Fitting a nanobody to a PIN domain nuclease

How can a binder cover a leucine-rich helical surface while accommodating the charged side chains around it? That is the chemical problem at this site on the PIN domain nuclease of Asticcacaulis taihuensis, part of a toxin-antitoxin system.

Target: MSAILDASAILALLLKEPGSEMVATWLGEAAISSVNMAEVYSKCADRGLDPSDVKGLFAGLGVEVLSFSDRHAMVTGQLRAQTRSQGLSLGDRACLATGMVEKRRVITADRVWLTLGLDIEITSIR

Starting nanobody: QVQLVETGGGLVQPGGSLRLSCTASGFTDDFSLATWYRQAPGKQRELVAVIITYVNKTNYTDSVRGRFTISRDNTKNMVYLQMNSLKPEDTAVYYCNVFDNFSWGQGTQVTVSS

This is the structural model for those sequences.
């Protein structure tokens, strides 16, 4: 079983937030878009953590970082109309698009994603 | 802010073993991850091992997998790195850290020399 993690799920793991234990069950079978990983690096940098040390940490945690291709970008753009009213960011749509392109479920801490009606499986960690 | 002190380094022959210890000051039962990194002379610092403390899940960089073991002793507020089958390429300064407030201490020197 494999999954695509959004930034909120990864941050929940790193910060021991509610739902973090569920995120931990996906390690070794999880991936994250490089777009969402940039958000994670940014949040870590705000806490004084060098992105190069954080990169090593994620390799050690068994989370694969997927390159963001033109195919991912096109699906991200296609999702705008379906997600505009819920206020999903570019990064949110990139994560969802990655799940659709890779045919993998998406794991998020944001329950709004459950209301989107998209043809992919979405799991909220809390 | 948590303060971490690394001990247990030393000089050892190839094939030997060492156990590194990481002592945290203050109350640390709530930290999420503990890590060991190492830095050889002239090299960038690299992750060696990680433990997700609240689910006791570990992982390792490929070059040490099967030889090194990270663990935590909840009763003593300690994190360990057991290093077996040591090789000259394991020579480095070893640093421990916990997530949420990375600061680098002096580390502990491990030297593997024939």
């Amino acid at each position: 079983m494999s999954a695509i993690l959004d930034a909120s799920a990864i941050l929940a793991l790193l910060l021991k937030e509610p739902g973090s234990e569920m995120v931990a069950t996906w390690l070794g079978e999880a991936a994250i878009s490089s777009v969402n990983m940039a958000e994670v690096y940014s949040k870590c940098a705000d806490r004084g953590l060098d992105p190069s040390d954080v990169k090593g940490l994620f390799a050690g945690l068994g989370v694969e970082v997927l390159s963001f291709s033109d195919r991912h970008a096109m699906v991200t753009g296609q999702l705008r109309a379906q997600t505009r009213s819920q206020g999903l960011s570019l990064g949110d749509r990139a994560c969802l698009a990655t799940g659709m392109v890779e045919k993998r479920r998406v794991i998020t801490a944001d329950r709004v994603w459950l209301t989107l009606g998209l043809d992919i499986e979405i799991t909220s960690i809390r | 802010q948590v303060q971490l002190v690394e001990t247990g380094g030393g000089l050892v022959q190839p094939g030997g073993s060492l156990r590194l210890s990481c002592t945290a000051s203050g109350f640390t039962d709530d930290f999420s991850l503990a890590t060991w990194y190492r830095q050889a002379p002239g090299k960038q610092r690299e992750l060696v091992a990680v433990i997700i403390t609240y689910v006791n899940k570990t992982n390792y960089t490929d070059s040490v997998r099967g030889r090194f073991t990270i663990s935590r002793d909840n009763t003593k507020n300690m994190v360990y790195l057991q290093m077996n089958s040591l090789k000259p390429e394991d020579t480095a300064v070893y640093y421990c850290n916990v997530f949420d407030n990375f600061s680098w201490g002096q580390g502990t020197q491990v030297t593997v020399s024939s």

However plausible, the structures and binding effects here are computed, not measured. Numbering is sequential along each chain, and residues belong to the nanobody unless marked as the target's. Each mutant is built from, and compared with, the best design so far.

1. Problem: Asn59 in CDR2 hydrogen-bonds to the backbone of target Gly60, and Phe102 in CDR3 rests on target Leu49. Is p.Asn59Leu with p.Phe102Tyr an upgrade? Solution: No, more of a predicted sidegrade. Leu59 meets target Leu61, while Tyr102 covers target Gly48 and Leu49. New packing may offset lost hydrogen bonding.

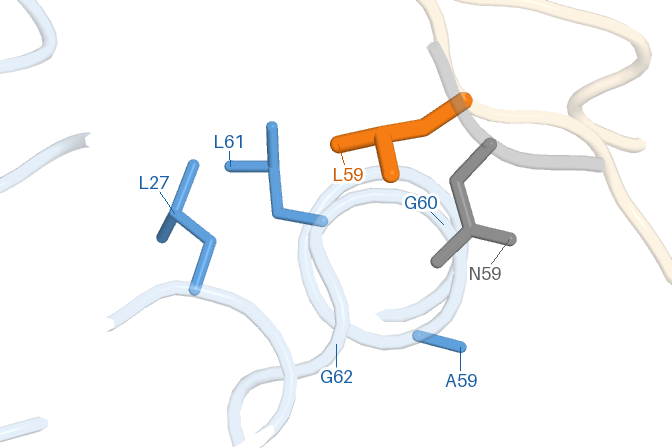
The p.Asn59Leu swap near target Gly60 and Leu61, with the old side chain gray, the new one orange and target residues blue. These views use one predicted model apiece and draw its polar contacts as dashes; the text counts only contacts that most of the models share.

2. Problem: Lys57 bonds to the backbone of target Leu27, Phe99 nestles among target Leu14, Leu15, Cys44, Leu49 and Leu57, and Phe102 touches target Leu49. Does combining p.Lys57Ile, p.Phe99Asp and p.Phe102Lys gain or lose affinity? Solution: It loses much of its predicted affinity. No reliable bound structure emerges, but burying aspartate among leucines is probably costly.

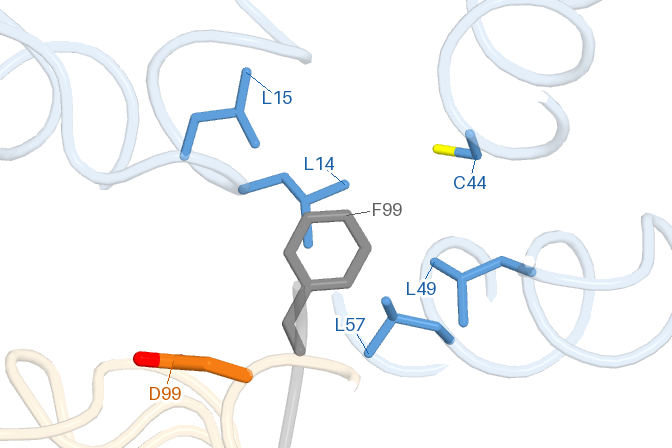
The p.Phe99Asp swap amid target Leu14, Leu49 and Leu57.

3. Problem: Ser32 in CDR1 bonds to the backbone of target Leu14, and Ile52 in CDR2 touches target Leu61. Tighter or looser binding after p.Ser32Asp and p.Ile52Phe? Solution: Looser, as modelled. Asp32 only grazes the target, and Phe52 shifts to target Leu13 and Ala24. The ring may displace its neighbours, several of which lose contacts.

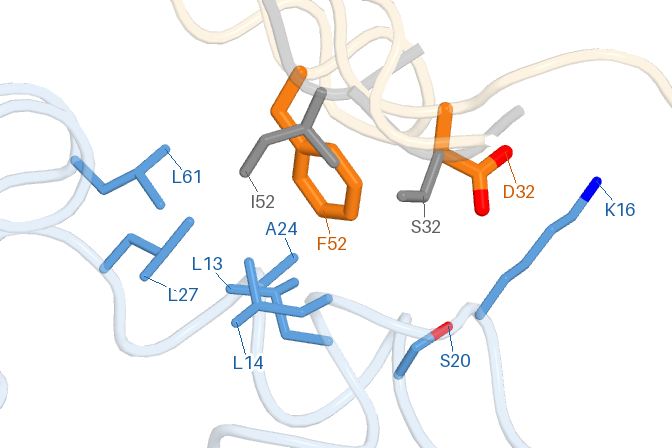
The p.Ile52Phe and p.Ser32Asp swaps near target Leu13, Lys16 and Ala24.

4. Problem: Ser32, Tyr54 and Lys57 bond to the target backbone at Leu14, Leu13 and Leu27, respectively. What do p.Ser32Ala, p.Tyr54Phe and p.Lys57Thr do to the interaction? Solution: Nothing notable; it is predicted to hold. Ala32 touches target Lys16, Phe54 lies against target Leu13, Ser20, Glu21 and Ala24, and Thr57 has no lasting partner. Those hydrogen bonds appear replaceable.

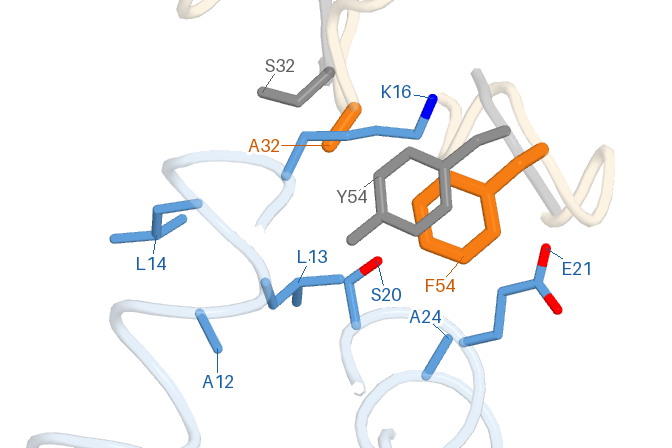
The p.Tyr54Phe and p.Ser32Ala swaps near target Leu13, Lys16 and Glu21.

5. Problem: Tyr54 bonds to target Leu13 and leans on target Lys16, Ser20 and Glu21, while Asp100 in CDR3 forms a salt bridge with target Arg47. Is p.Tyr54Phe with p.Asp100Pro an upgrade? Solution: Yes, a predicted upgrade, replacing the starting nanobody as the best design so far. Phe54 keeps target Ser20 and Glu21, Pro100 and Phe102 reach target Leu15, and Ile52 adds target Leu27. Proline may stiffen CDR3 helpfully, though neither swap is tested alone.

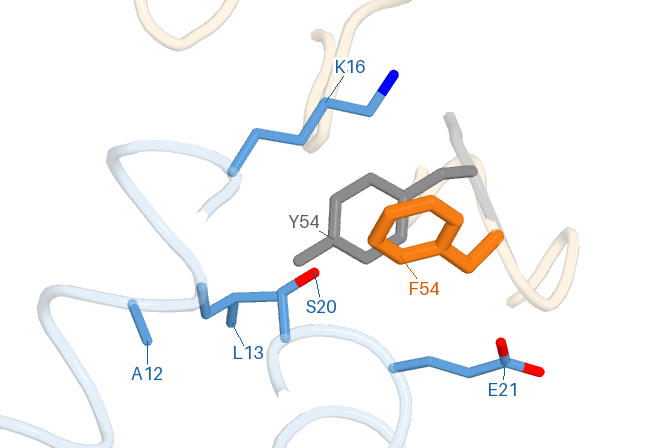
The p.Tyr54Phe swap beside target Ser20 and Glu21.

6. Problem: Phe31 grazes target Lys16, Leu33 sits against target Leu13, Leu57 and Leu61, and Phe102 spans target Leu15, Cys44, Arg47 and Leu49. Is affinity gained or lost with p.Phe31Tyr, p.Leu33His and p.Phe102Thr? Solution: Predicted affinity is lost. Tyr31 finds no stable contact, His33 moves to target Leu13 and Leu14, and Thr102 reaches only target Gly48 and Leu49. Reduced hydrophobic coverage is a likely cause.

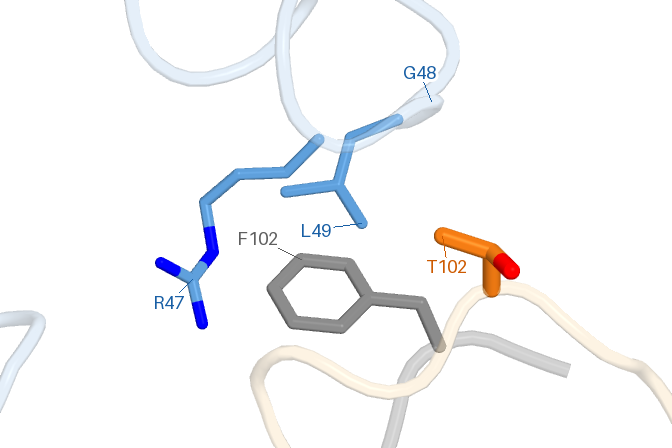
The p.Phe102Thr swap near target Arg47, Gly48 and Leu49, with the old binder overlaid on the new pose.

7. Problem: The backbone of Asp30 bonds to target Lys16, and Ile52 touches target Leu27 and Leu61. Tighter or looser after p.Asp30Gln and p.Ile52Met? Solution: Neither, really, in the prediction. These contacts survive, presumably because glutamine offers the same backbone and flexible methionine fits the same space.

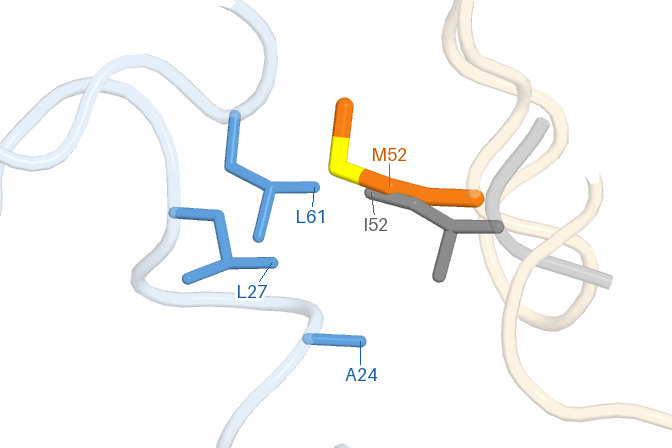
The p.Ile52Met swap beside target Leu27 and Leu61.

8. Problem: Leu33 and Ile52 share target Leu61, while Val55 touches target Ala24. What do p.Leu33Tyr, p.Ile52Leu and p.Val55Leu do to the interaction? Solution: They greatly loosen the modelled interaction. Tyr33 meets target Leu14 and Leu57, and Leu52 keeps target Leu27, but both leave target Leu61. Leu55 stays on target Ala24. Added bulk and altered branching may spoil the fit.

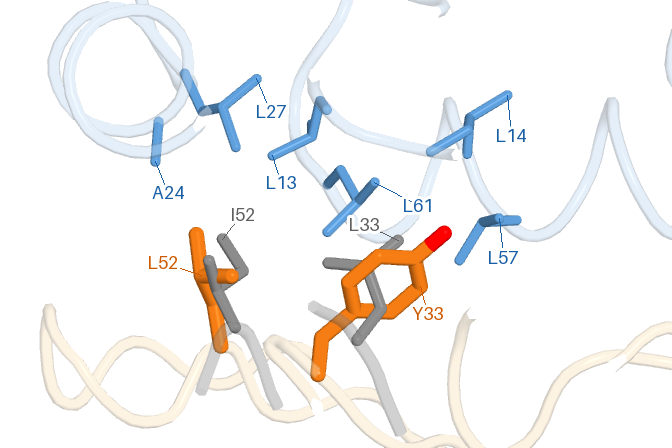
The p.Leu33Tyr and p.Ile52Leu swaps near target Leu27, Leu57 and Leu61.

9. Problem: Leu33 and Phe102 cover target leucines, and Asn59 bonds to target Gly60. Are p.Leu33Arg, p.Asn59Lys and p.Phe102Thr together an upgrade? Solution: No, a large predicted downgrade. The binding arrangement is too uncertain to interpret, though a charge facing leucines and a missing ring could both hurt.

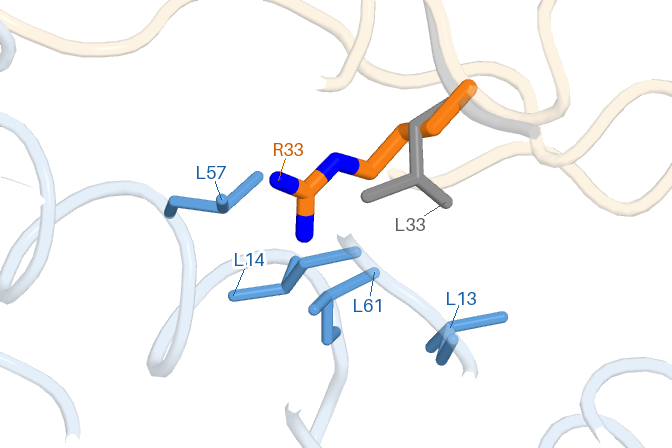
The p.Leu33Arg swap near target Leu13, Leu57 and Leu61, overlaid on the earlier pose.

10. Problem: Ile52 touches target Leu27 and Leu61, and Asn59 holds target Gly60. Does p.Ile52Phe with p.Asn59Arg gain or lose affinity? Solution: Computed affinity falls sharply. Phe52 keeps both leucines and Arg59 bonds to the backbone of target Leu27, but Leu33 loses target Leu57 and Leu61. The larger side chains may wedge the surfaces apart.

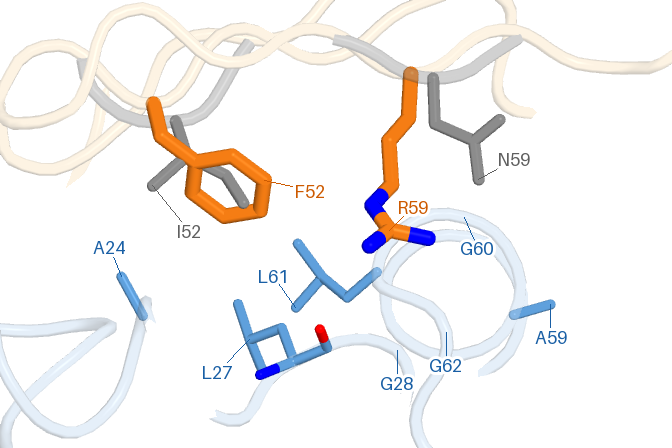
The p.Asn59Arg and p.Ile52Phe swaps near target Leu27, Gly60 and Leu61.

11. Problem: Asp30 bonds to target Lys16, Asn97 brushes target Leu49, and Phe99 contacts target Leu14, Leu49 and Leu57. Tighter or looser after p.Asp30Glu, p.Asn97Arg and p.Phe99Ile? Solution: Far looser, by prediction. Glu30 forms a salt bridge with target Lys16 and Arg97 lies on target Leu49, but Ile99 retains only target Leu14. Isoleucine probably cannot fill the ring's space.

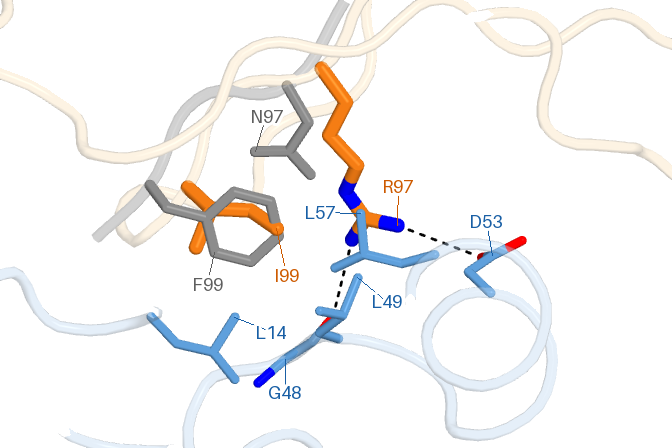
The p.Phe99Ile and p.Asn97Arg swaps near target Leu14, Leu49 and Leu57.

12. Problem: Thr28 has no regular partner, Leu33 faces target leucines, and Phe54 touches target Ser20 and Glu21. What do p.Thr28Asn, p.Leu33Ile and p.Phe54Tyr do to the interaction? Solution: Nothing notable; modelled binding holds. Asn28 stays unengaged, Ile33 touches target Leu14, and Tyr54 regains its bond to the backbone of target Leu13, perhaps balancing losses elsewhere.

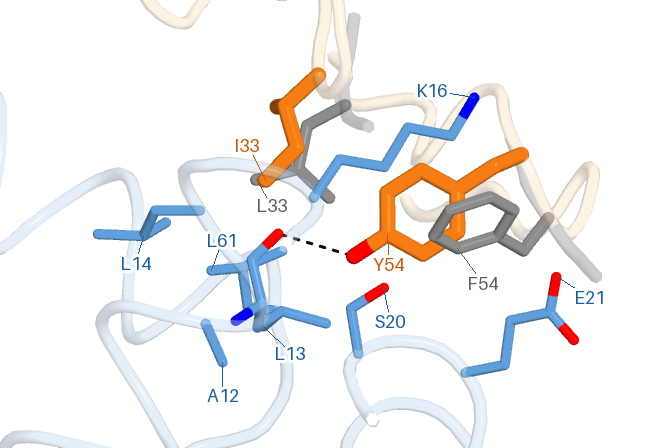
The p.Phe54Tyr and p.Leu33Ile swaps near target Leu13, Leu14 and Ser20.

13. Problem: Asp30 bonds to target Lys16, and Leu33 contacts target Leu13, Leu57 and Leu61. Is p.Asp30Pro with p.Leu33Ile an upgrade? Solution: No, a computed sidegrade. Pro30 merely skims target Lys16, and Ile33 keeps target Leu13 and Leu61. The lost hydrogen bond seems to matter little.

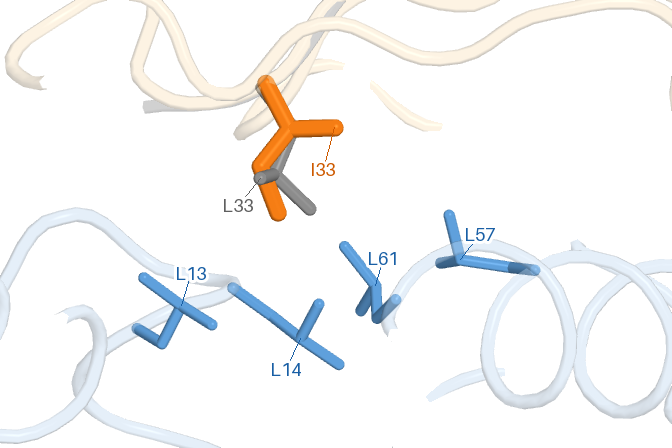
The p.Leu33Ile swap near target Leu13, Leu57 and Leu61.

14. Problem: Pro100 touches target Leu15, Asn101 lacks a lasting contact, and Phe102 covers target Leu15, Cys44, Arg47 and Leu49. Is affinity gained or lost with p.Pro100Asp, p.Asn101Ser and p.Phe102Asp? Solution: A loss is predicted. Asp100 restores the salt bridge to target Arg47, but Ser101 and Asp102 hardly reach the target. The ion pair apparently cannot replace the nonpolar packing.

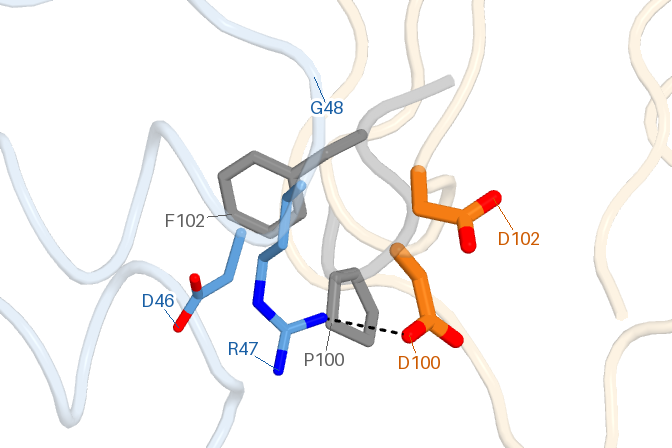
The p.Phe102Asp and p.Pro100Asp swaps near target Asp46, Arg47 and Gly48, with the old binder overlaid on the new pose.

15. Problem: Ser32 now bonds to the backbone of target Leu13 and touches target Lys16, Leu33 meets target Leu13, Leu57 and Leu61, and Thr53 in CDR2 has no consistent partner. Tighter or looser after p.Ser32Ala, p.Leu33Ile and p.Thr53Phe? Solution: Tighter, as computed, making this the best design so far. Ala32 keeps target Lys16, Ile33 keeps target Leu13 and Leu61, and Val55 adds target Thr25, while Phe53 remains unengaged. These contacts do not clearly explain the gain, and no single swap can take the credit.

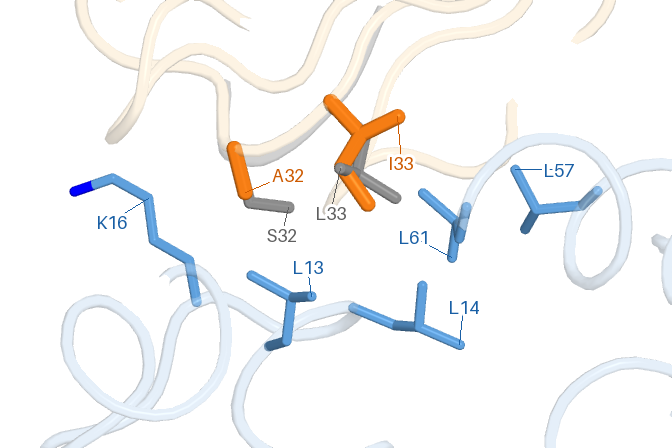
The p.Leu33Ile and p.Ser32Ala swaps near target Leu13, Lys16 and Leu61.

16. Problem: Ala32 touches target Lys16, and Phe102 spans target Leu14, Leu15, Cys44, Arg47 and Leu49. What do p.Ala32Ser and p.Phe102Thr do to the interaction? Solution: They are predicted to loosen it. Ser32 keeps target Lys16, but Thr102 covers only target Gly48 and Leu49, and Ile33 slips off target Leu13 and Leu61. Losing the ring is a plausible cause, though it is not isolated.

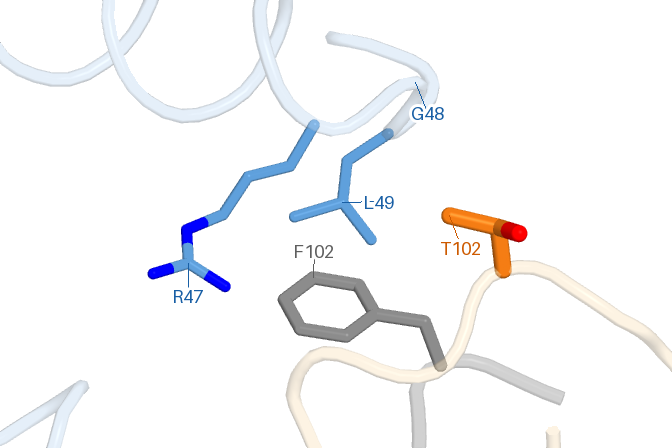
The p.Phe102Thr swap beside target Arg47, Gly48 and Leu49, with the old binder overlaid on the new pose.

The overall best is mutant 15, which carries p.Ser32Ala, p.Leu33Ile, p.Thr53Phe, p.Tyr54Phe and p.Asp100Pro and is predicted to bind far better than the start.

Final nanobody: QVQLVETGGGLVQPGGSLRLSCTASGFTDDFAIATWYRQAPGKQRELVAVIIFFVNKTNYTDSVRGRFTISRDNTKNMVYLQMNSLKPEDTAVYYCNVFPNFSWGQGTQVTVSS

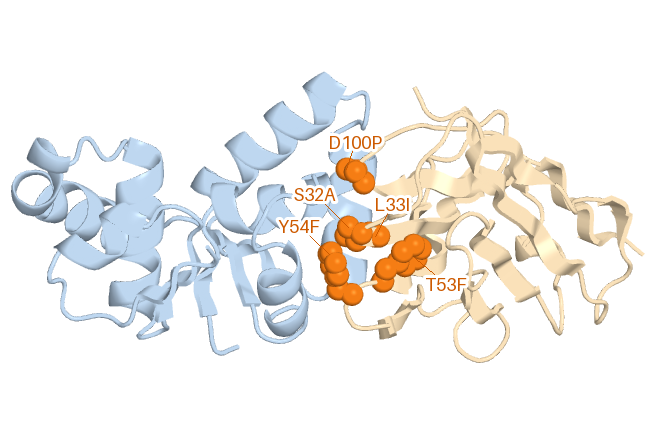
The final complex, with the target pale blue, the binder pale orange and side chains that differ from the start as orange spheres.

What does this target want? The predictions favor closely fitted nonpolar side chains: rings at 99 and 102 over target Leu14, Leu15, Leu49 and Leu57, and medium aliphatic residues at 33 and 52 against target Leu13, Leu27 and Leu61. Position 54 accepts phenylalanine or tyrosine, while Ala32, Phe53 and Pro100 are favored as parts of combinations. Framework Tyr37, Arg45 and Trp104 hold target Asp53, although no swap tests them.

Judging from combined swaps, the predictions disfavor charged or smaller residues at 99 and 102, histidine, tyrosine or arginine at 33, phenylalanine at 52, long positive side chains at 59, and salt bridges gained at the expense of leucine coverage.